Client: What is the target, and where does the binder sit on it?

Consultant: It is a bacterial Hcp1 family effector of the type VI secretion system. The site is a face made mostly of strands, with aromatic and other nonpolar side chains and a glycine-rich stretch at one end.

Client: The target's sequence is: MAIDIFAKLGDIKGESLDSKHKDEIEVLSWSWGVTNAVTLAGSGAGQGRASFHDLSFTHKIDKASPVLMQACATGVHLKEATITHRKAGKGQQEFLVIKMNDVIVTAIMDAESREGDSAESVSLAFAKIDVAYRPAKADGSLDAGIHFKYDLKANKEA

The starting design, a 78-residue minibinder, is: DPLEEEIARLEARLDALYARQIVLLLQLMFLAVEIQKDPGNEALRREFARVRREKDRVKAEYRAVEDELEAVKRAARQ

This is the structural model for those sequences.
Amino acid sequence: MAIDIFAKLGDIKGESLDSKHKDEIEVLSWSWGVTNAVTLAGSGAGQGRASFHDLSFTHKIDKASPVLMQACATGVHLKEATITHRKAGKGQQEFLVIKMNDVIVTAIMDAESREGDSAESVSLAFAKIDVAYRPAKADGSLDAGIHFKYDLKANKEA
Amino acid sequence: DPLEEEIARLEARLDALYARQIVLLLQLMFLAVEIQKDPGNEALRREFARVRREKDRVKAEYRAVEDELEAVKRAARQ
């Protein structure tokens, strides 16, 4: 897979040398999802509500790691965080951009492998999220975007 | 080179499956918001379950194609 993923978490500096994402964190994998206790249709039980999970990503341990650990331990609020997905190679544009506001690092988990790869998983909670997805067209340009925007504070009381 | 062509085909398939997973994830997010607004709506809950199953299936296919690509790359190095 030839996708570059970068995380910009407030002013926390990673080790990216990319010309457009310098000092951002180079992301290996990410996950975000929704779970709920949705029951099968036809039961008559209106059970369950959707609940959005924290967004998590993994990266190689780098100079951001001790700063992220401190942010987690102290509960520092970051004004914004951005995760950018770009197809690697020339001519590709950024096809998926996830912007979050009022962000807290909620968990850090470090792992070592036998091959010496040190990976760190970072979980982020946020008050607002804006997911912009622009699928590539056949000619390599990006199509019109799909936006998902959600304000967790505003909908918590509805 | 037949092995290089197969590698390119499998890599293109992985890209398509990745994009498909993004679309399905976004569909789940939109449905989740609609379900929160109307929790008793059985049609929305059925659609959420359907999309979730489809996303699980696409994820499983992604992993299978990853395994196949690794096997082809190993054969190309012999």

What kind of evidence is there?

Consultant: Structures and outcomes alike come from computation, not experiment. The binder has two helices, and the first makes most of the modelled contacts. Each step is compared with the incumbent, the best design so far.

Client: What is the predicted effect on binding of I to F at position 22 with R to F at position 46?

Consultant: Decline. Binder I22, on the first helix, rests against target F95, L96 and Y133, while R46, on the second, has no lasting contact. The variant cannot be placed with confidence. A ring may be too bulky at 22, but the two swaps aren't tested apart.

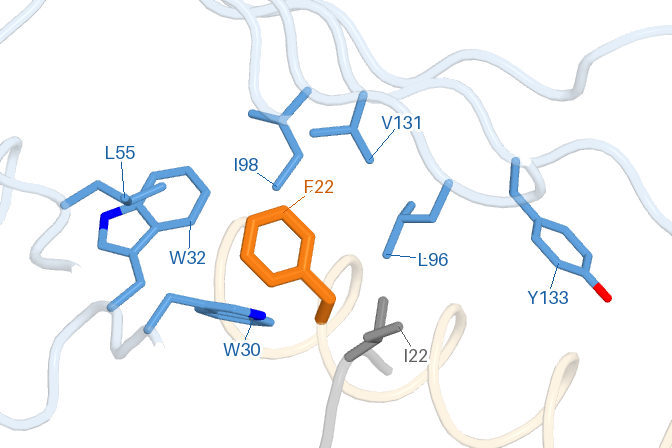
I to F at position 22 near target W30, L96 and Y133, with the old side chain gray, the new one orange and target residues blue. The close-ups each come from a single predicted structure, whose polar contacts are dashed; the text counts only contacts that most of the models share.

Client: Would D to N at position 15, Q to R at 36 and E to D at 42 change predicted binding?

Consultant: Yes, it is expected to weaken, and the pose becomes uncertain. Binder D15 has a salt bridge to target K87, Q36 hydrogen-bonds to Y150 and the A50 backbone, and E42 only grazes G44. Neutral asparagine cannot form a salt bridge, and arginine lacks glutamine's acceptor oxygen, so either could contribute.

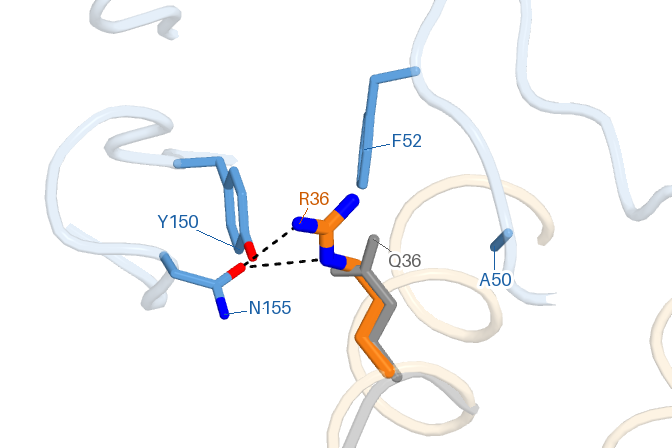
Q to R at position 36, with target A50, F52 and Y150.

Client: What would you anticipate from I to L at position 22 with V to L at 33?

Consultant: A large predicted decline, with no reliable pose. Binder I22 meets target F95, L96 and Y133, and V33 meets F148 and Y150. Leucine stays nonpolar but branches farther from the backbone, so shape may matter at one or both sites.

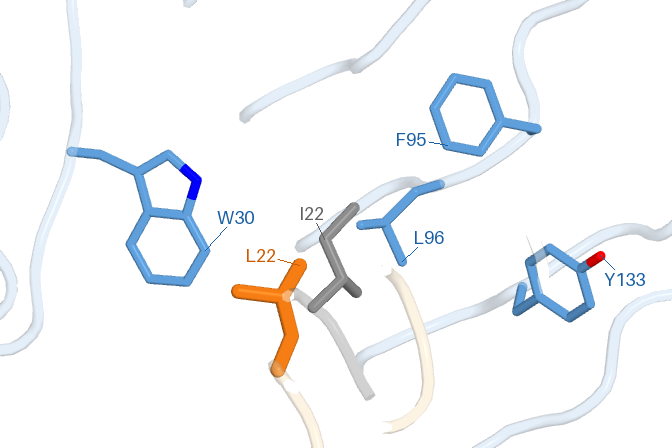
I to L at position 22, with target F95, L96 and Y133.

Client: Is Y to F at position 18 an improvement on the incumbent?

Consultant: No, it's a predicted step backward. Binder Y18 lies against target I3 and F95 and hydrogen-bonds to W30. Removing just its hydroxyl leaves no trustworthy pose, which suggests that this bond helps position the helix.

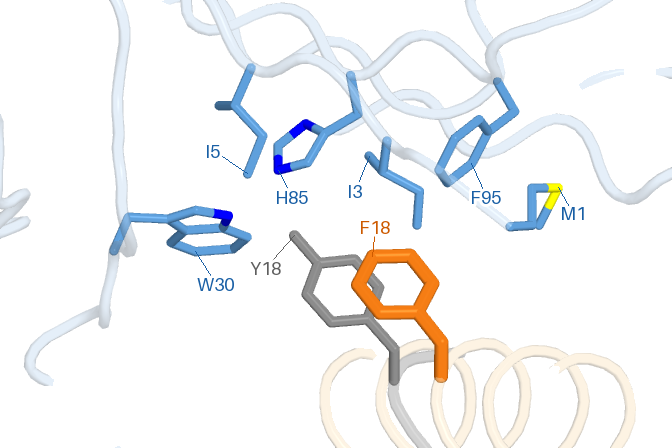
Y to F at position 18, with target I3, W30 and F95.

Client: How would you sum up the computed effect of A to H at position 19?

Consultant: Improvement. Binder A19 hardly reaches target Y133, whereas histidine hydrogen-bonds to it and packs against F95. A small polar ring seems to fill unused space and supply a bonding partner. Elsewhere, binder Q36 gains target N155 and binder R45 loses V38. This becomes the incumbent.

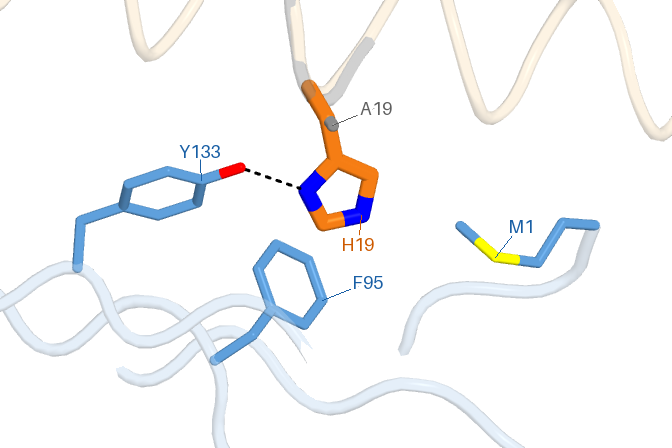
A to H at position 19, with target F95 and Y133.

Client: Would K to R at position 73 make it bind any differently?

Consultant: No, essentially no differently in the prediction. Neither side chain, far along the second helix, keeps contact with the target, and the charge is unchanged. Binder A32 slips off target F52 at no apparent cost. The incumbent keeps lysine.

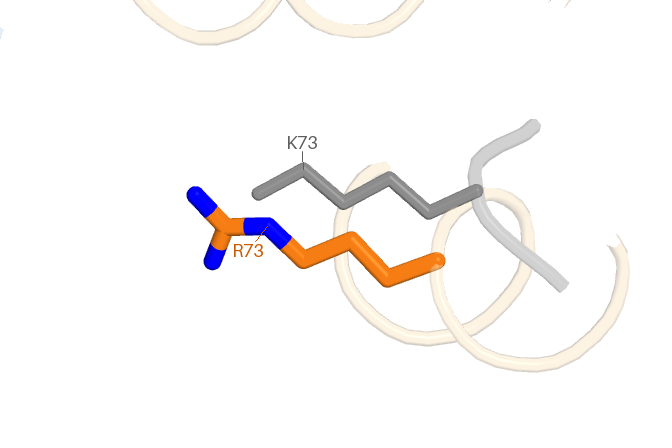
K to R at position 73, with no target residue near enough to draw.

Client: What do you expect from H to F at position 19?

Consultant: A large decline in modelled binding. Phenylalanine touches target K87, F95 and Y133 but cannot make histidine's hydrogen bond. Binder Y18 also loses its bond to target W30, and binder L25 and A32 lose W32 and F52, respectively. Nonpolar packing apparently cannot replace the polar ring, so H19 stays.

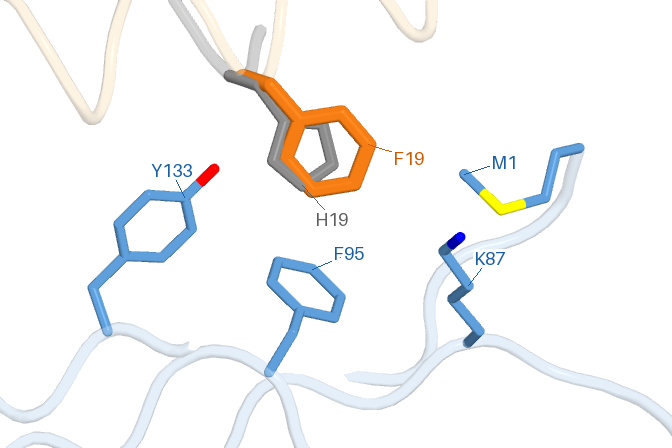
H to F at position 19, with target K87, F95 and Y133.

Client: Does F to L at position 48 beat the incumbent?

Consultant: No, it's predicted to be on par. Binder F48, on the second helix, leans on target V34 and N36, which leucine only brushes, and binder Q36 loses N155. Those contacts seem to contribute little here. The swap isn't kept.

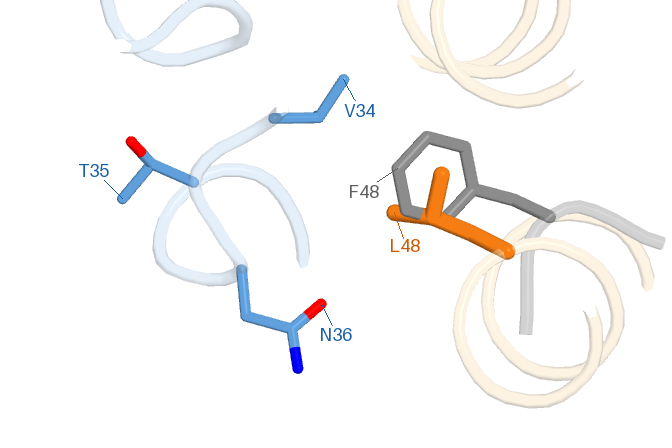
F to L at position 48, with target V34, T35 and N36.

Client: What is predicted for V to R at position 23 with R to Q at 45?

Consultant: Improvement. Binder R23 lies on target Y133 as valine does. Binder R45 hydrogen-bonds to target N36 and the G48 backbone; Q45 instead bonds to the G46 backbone and packs on V38 and G48. Binder I35 gains target N36, G48 and A50, while Q36 loses N155. The glycine-rich end may fit more closely, though neither swap can be credited alone. Both join the incumbent.

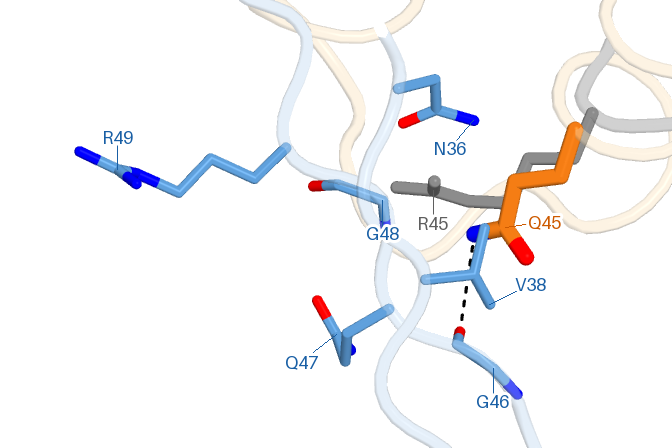
R to Q at position 45, with target N36, V38, G46 and G48.

Client: Would H to W at position 19 alter binding?

Consultant: Yes, it is predicted to be far weaker. Tryptophan reaches target I3, E94, L96 and Y133, but histidine's bond to Y133 is gone. Binder Y18 and I22 both lose target F95, though I22 gains W30. As with phenylalanine, a larger ring without that bond seems to unsettle its neighbours.

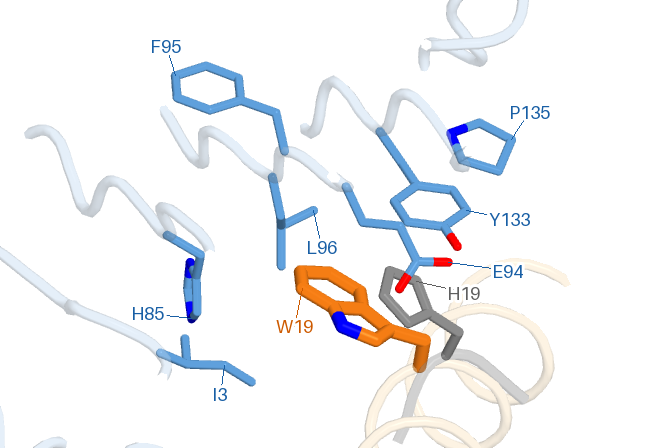
H to W at position 19, with target I3, E94, L96 and Y133.

Client: What would you anticipate from M to S at position 29?

Consultant: A predicted improvement. Binder M29, midway along the first helix, touches target W32, G33, V34, F52 and F148, while serine keeps only F52 and F148. The contacts don't explain the gain, though methionine may be crowded there. S29 is carried forward.

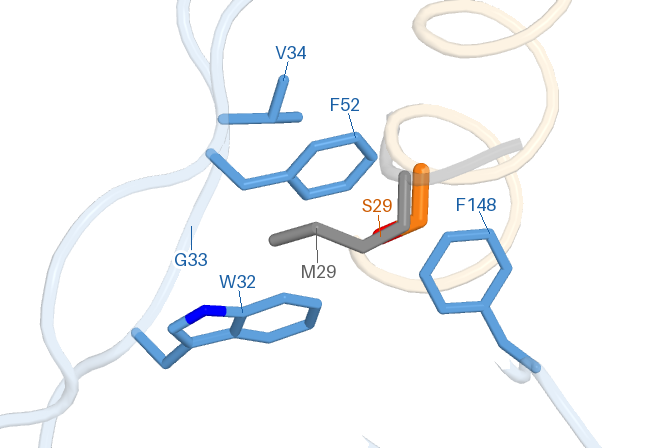
M to S at position 29, with target W32, V34, F52 and F148.

Client: Is L to I at position 28 an improvement?

Consultant: No, it's a step backward in the prediction. Both side chains just skim target V34. Binder Q45 gains a hydrogen bond to target N36, but binder Y18 loses its bond to W30, and S29 and V33 lose F52. Branching close to the backbone may shift the helix slightly.

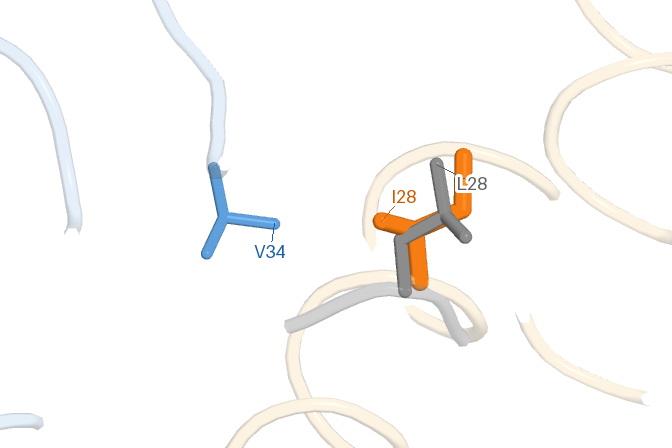
L to I at position 28, with target V34.

Client: Briefly, what is computed for I to V at position 22, A to G at 32 and E to R at 61?

Consultant: Steep decline, with no dependable pose. Valine shortens the binder side chain facing target F95, L96 and Y133, and glycine removes the methyl facing V34 and F52. Binder E61 has no stable contact. Every variant so far that replaces I22 fares worse, but each carries other swaps.

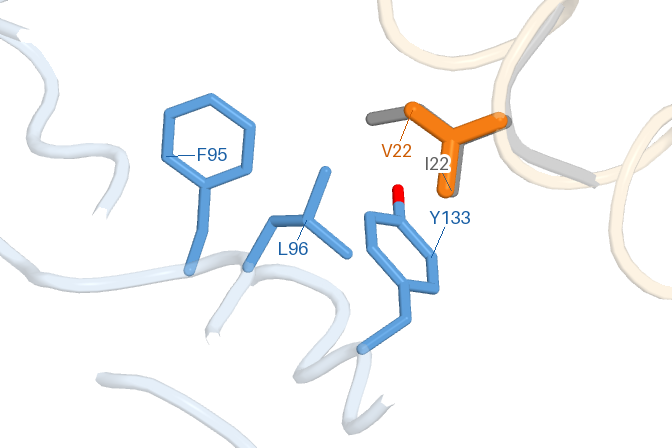
I to V at position 22, with target F95, L96 and Y133.

Client: Would L to R at position 25, F to L at 30 and P to A at 39 change binding?

Consultant: Yes, the prediction is much weaker binding and an unresolved pose. Binder L25 sits against target W30 and W32, F30 against F148, and P39, in the connecting loop, makes a backbone hydrogen bond with G48. Burying a charge, losing an aromatic ring or loosening the loop could each be costly.

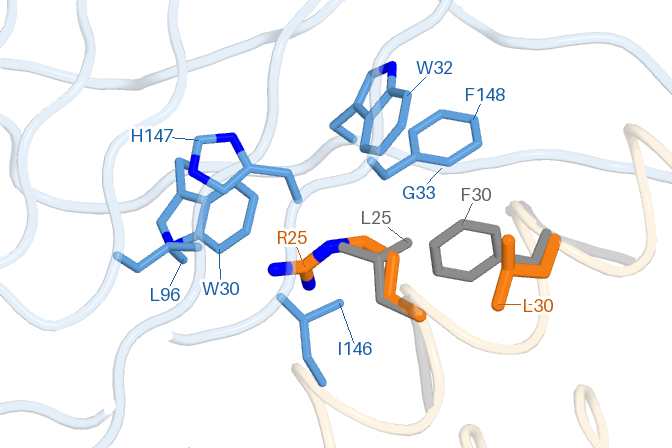
L to R at position 25 and F to L at 30, laid onto the earlier design's pose, with target W30, W32 and F148.

Client: What do you expect from Q to F at position 45 with F to L at 48?

Consultant: A large predicted decline, with no confident placement. In this incumbent, binder Q45 lightly touches target N36, V38 and G46 to G48, and F48 packs against V34, T35 and N36. Leucine at 48 is neutral in an earlier design, so suspicion falls on the bulky, nonpolar ring at 45, or on the combination.

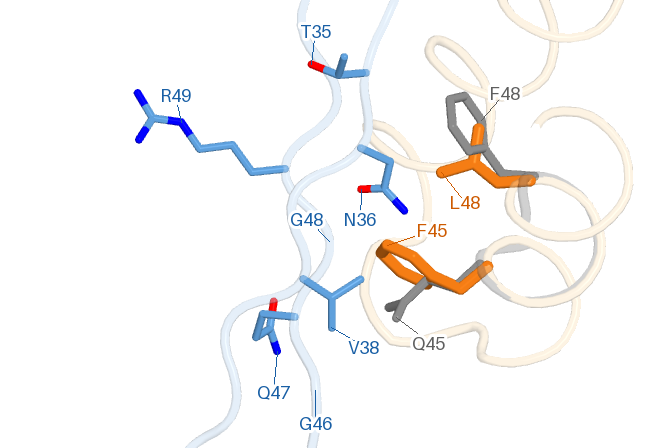
Q to F at position 45 and F to L at 48, laid onto the earlier design's pose, with target N36, V38 and G46 to G48.

Client: Do S to W at position 29, Q to W at 36 and F to M at 48 improve on the incumbent?

Consultant: No, they're a big predicted step backward. Binder W29 reaches target W30, W32, V131 and F148 and bonds to the W32 backbone. However, binder W36 lacks glutamine's bonds to A50 and Y150, and M48 holds no steady contact. Binder Y18 loses its bond to W30, L25 loses W32, and L26 loses V131. The added bulk may push the helix out of place.

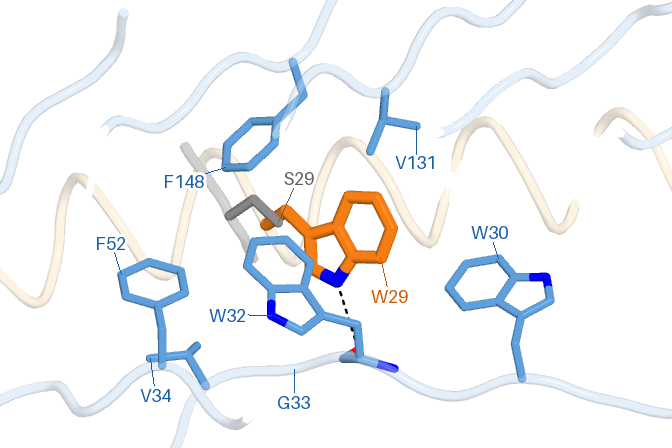
S to W at position 29, with target W30, W32, V131 and F148.

Client: What is predicted for D to V at position 15, L to M at 28 and A to G at 32?

Consultant: Improvement. Binder D15 by now just rests on target M1, with no salt bridge, whereas valine packs against I3 and K87. Binder M28 settles on V34, which leucine only skims, and G32 lightly touches V34, A50 and F52 where alanine packs on V34 and F52. Binder L14 gains target A2, and Y18 gains H85. Better nonpolar packing is plausible, but no swap is isolated. All three enter the incumbent.

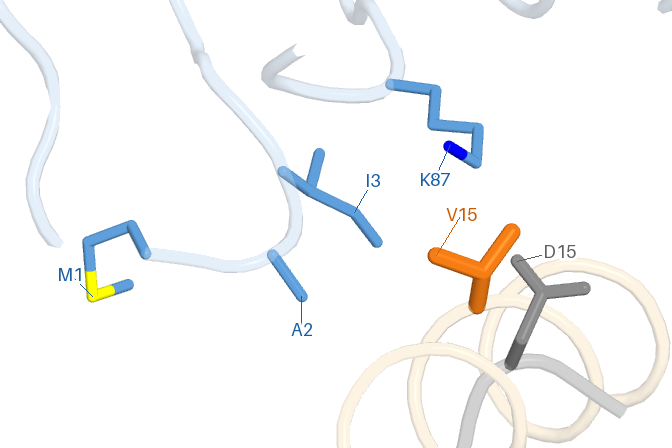
D to V at position 15, with target M1, I3 and K87.

Client: Would Q to S at position 45 make any difference?

Consultant: No, essentially none is predicted. Binder Q45 packs on target V38 and bonds to the G46 backbone; serine bonds to N36 instead, and binder E42 gains contact with G46. One polar arrangement seems to replace another, and the incumbent keeps glutamine.

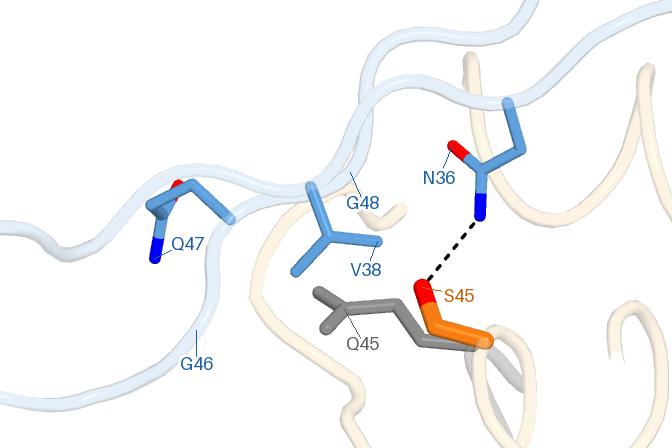
Q to S at position 45, with target N36, V38 and G46.

Client: Which design is best overall?

Consultant: The one with V15, H19, R23, M28, S29, G32 and Q45. It is predicted to bind far better than the start, with a confidently modelled interface. Its sequence is: DPLEEEIARLEARLVALYHRQIRLLLQMSFLGVEIQKDPGNEALQREFARVRREKDRVKAEYRAVEDELEAVKRAARQ

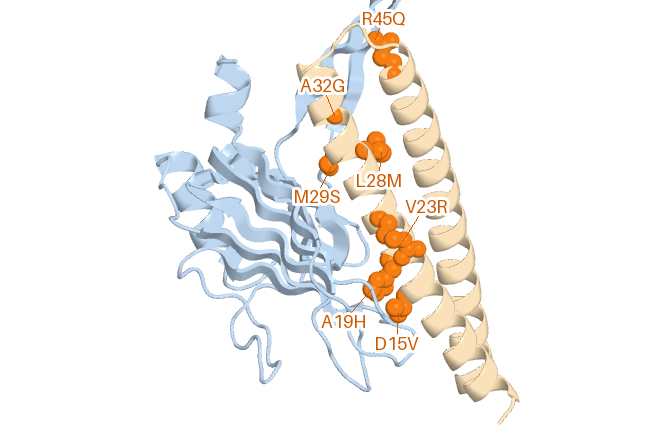
The final complex, with the target pale blue, the binder pale orange and side chains that differ from the start as orange spheres.

Client: What does this target want from a binder?

Consultant: The predictions favor a helix anchored by two polar rings: binder Y18 bonding to target W30, and H19 bonding to Y133. They also favor a small side chain at 29, where serine beats methionine.

Around these, the best design puts nonpolar binder residues on nonpolar target surface: I22 on L96 and Y133, L25 on W30 and W32, L26 on V131 and Y133, and F30 and V33 on F148. Binder Q36 bonds to target A50 and Y150. These are worth keeping, though none is tested alone. Valine at 15, arginine at 23, methionine at 28 and glycine at 32 are favored only as parts of combinations. At 45, either glutamine or serine suits the glycine-rich stretch.

The predictions argue against phenylalanine at 18, phenylalanine or tryptophan at 19, and isoleucine at 28. Less certainly, they argue against replacing I22 or putting large rings at 29, 36 or 45. Extra contact from one side chain does not seem to pay when it dislodges the anchors.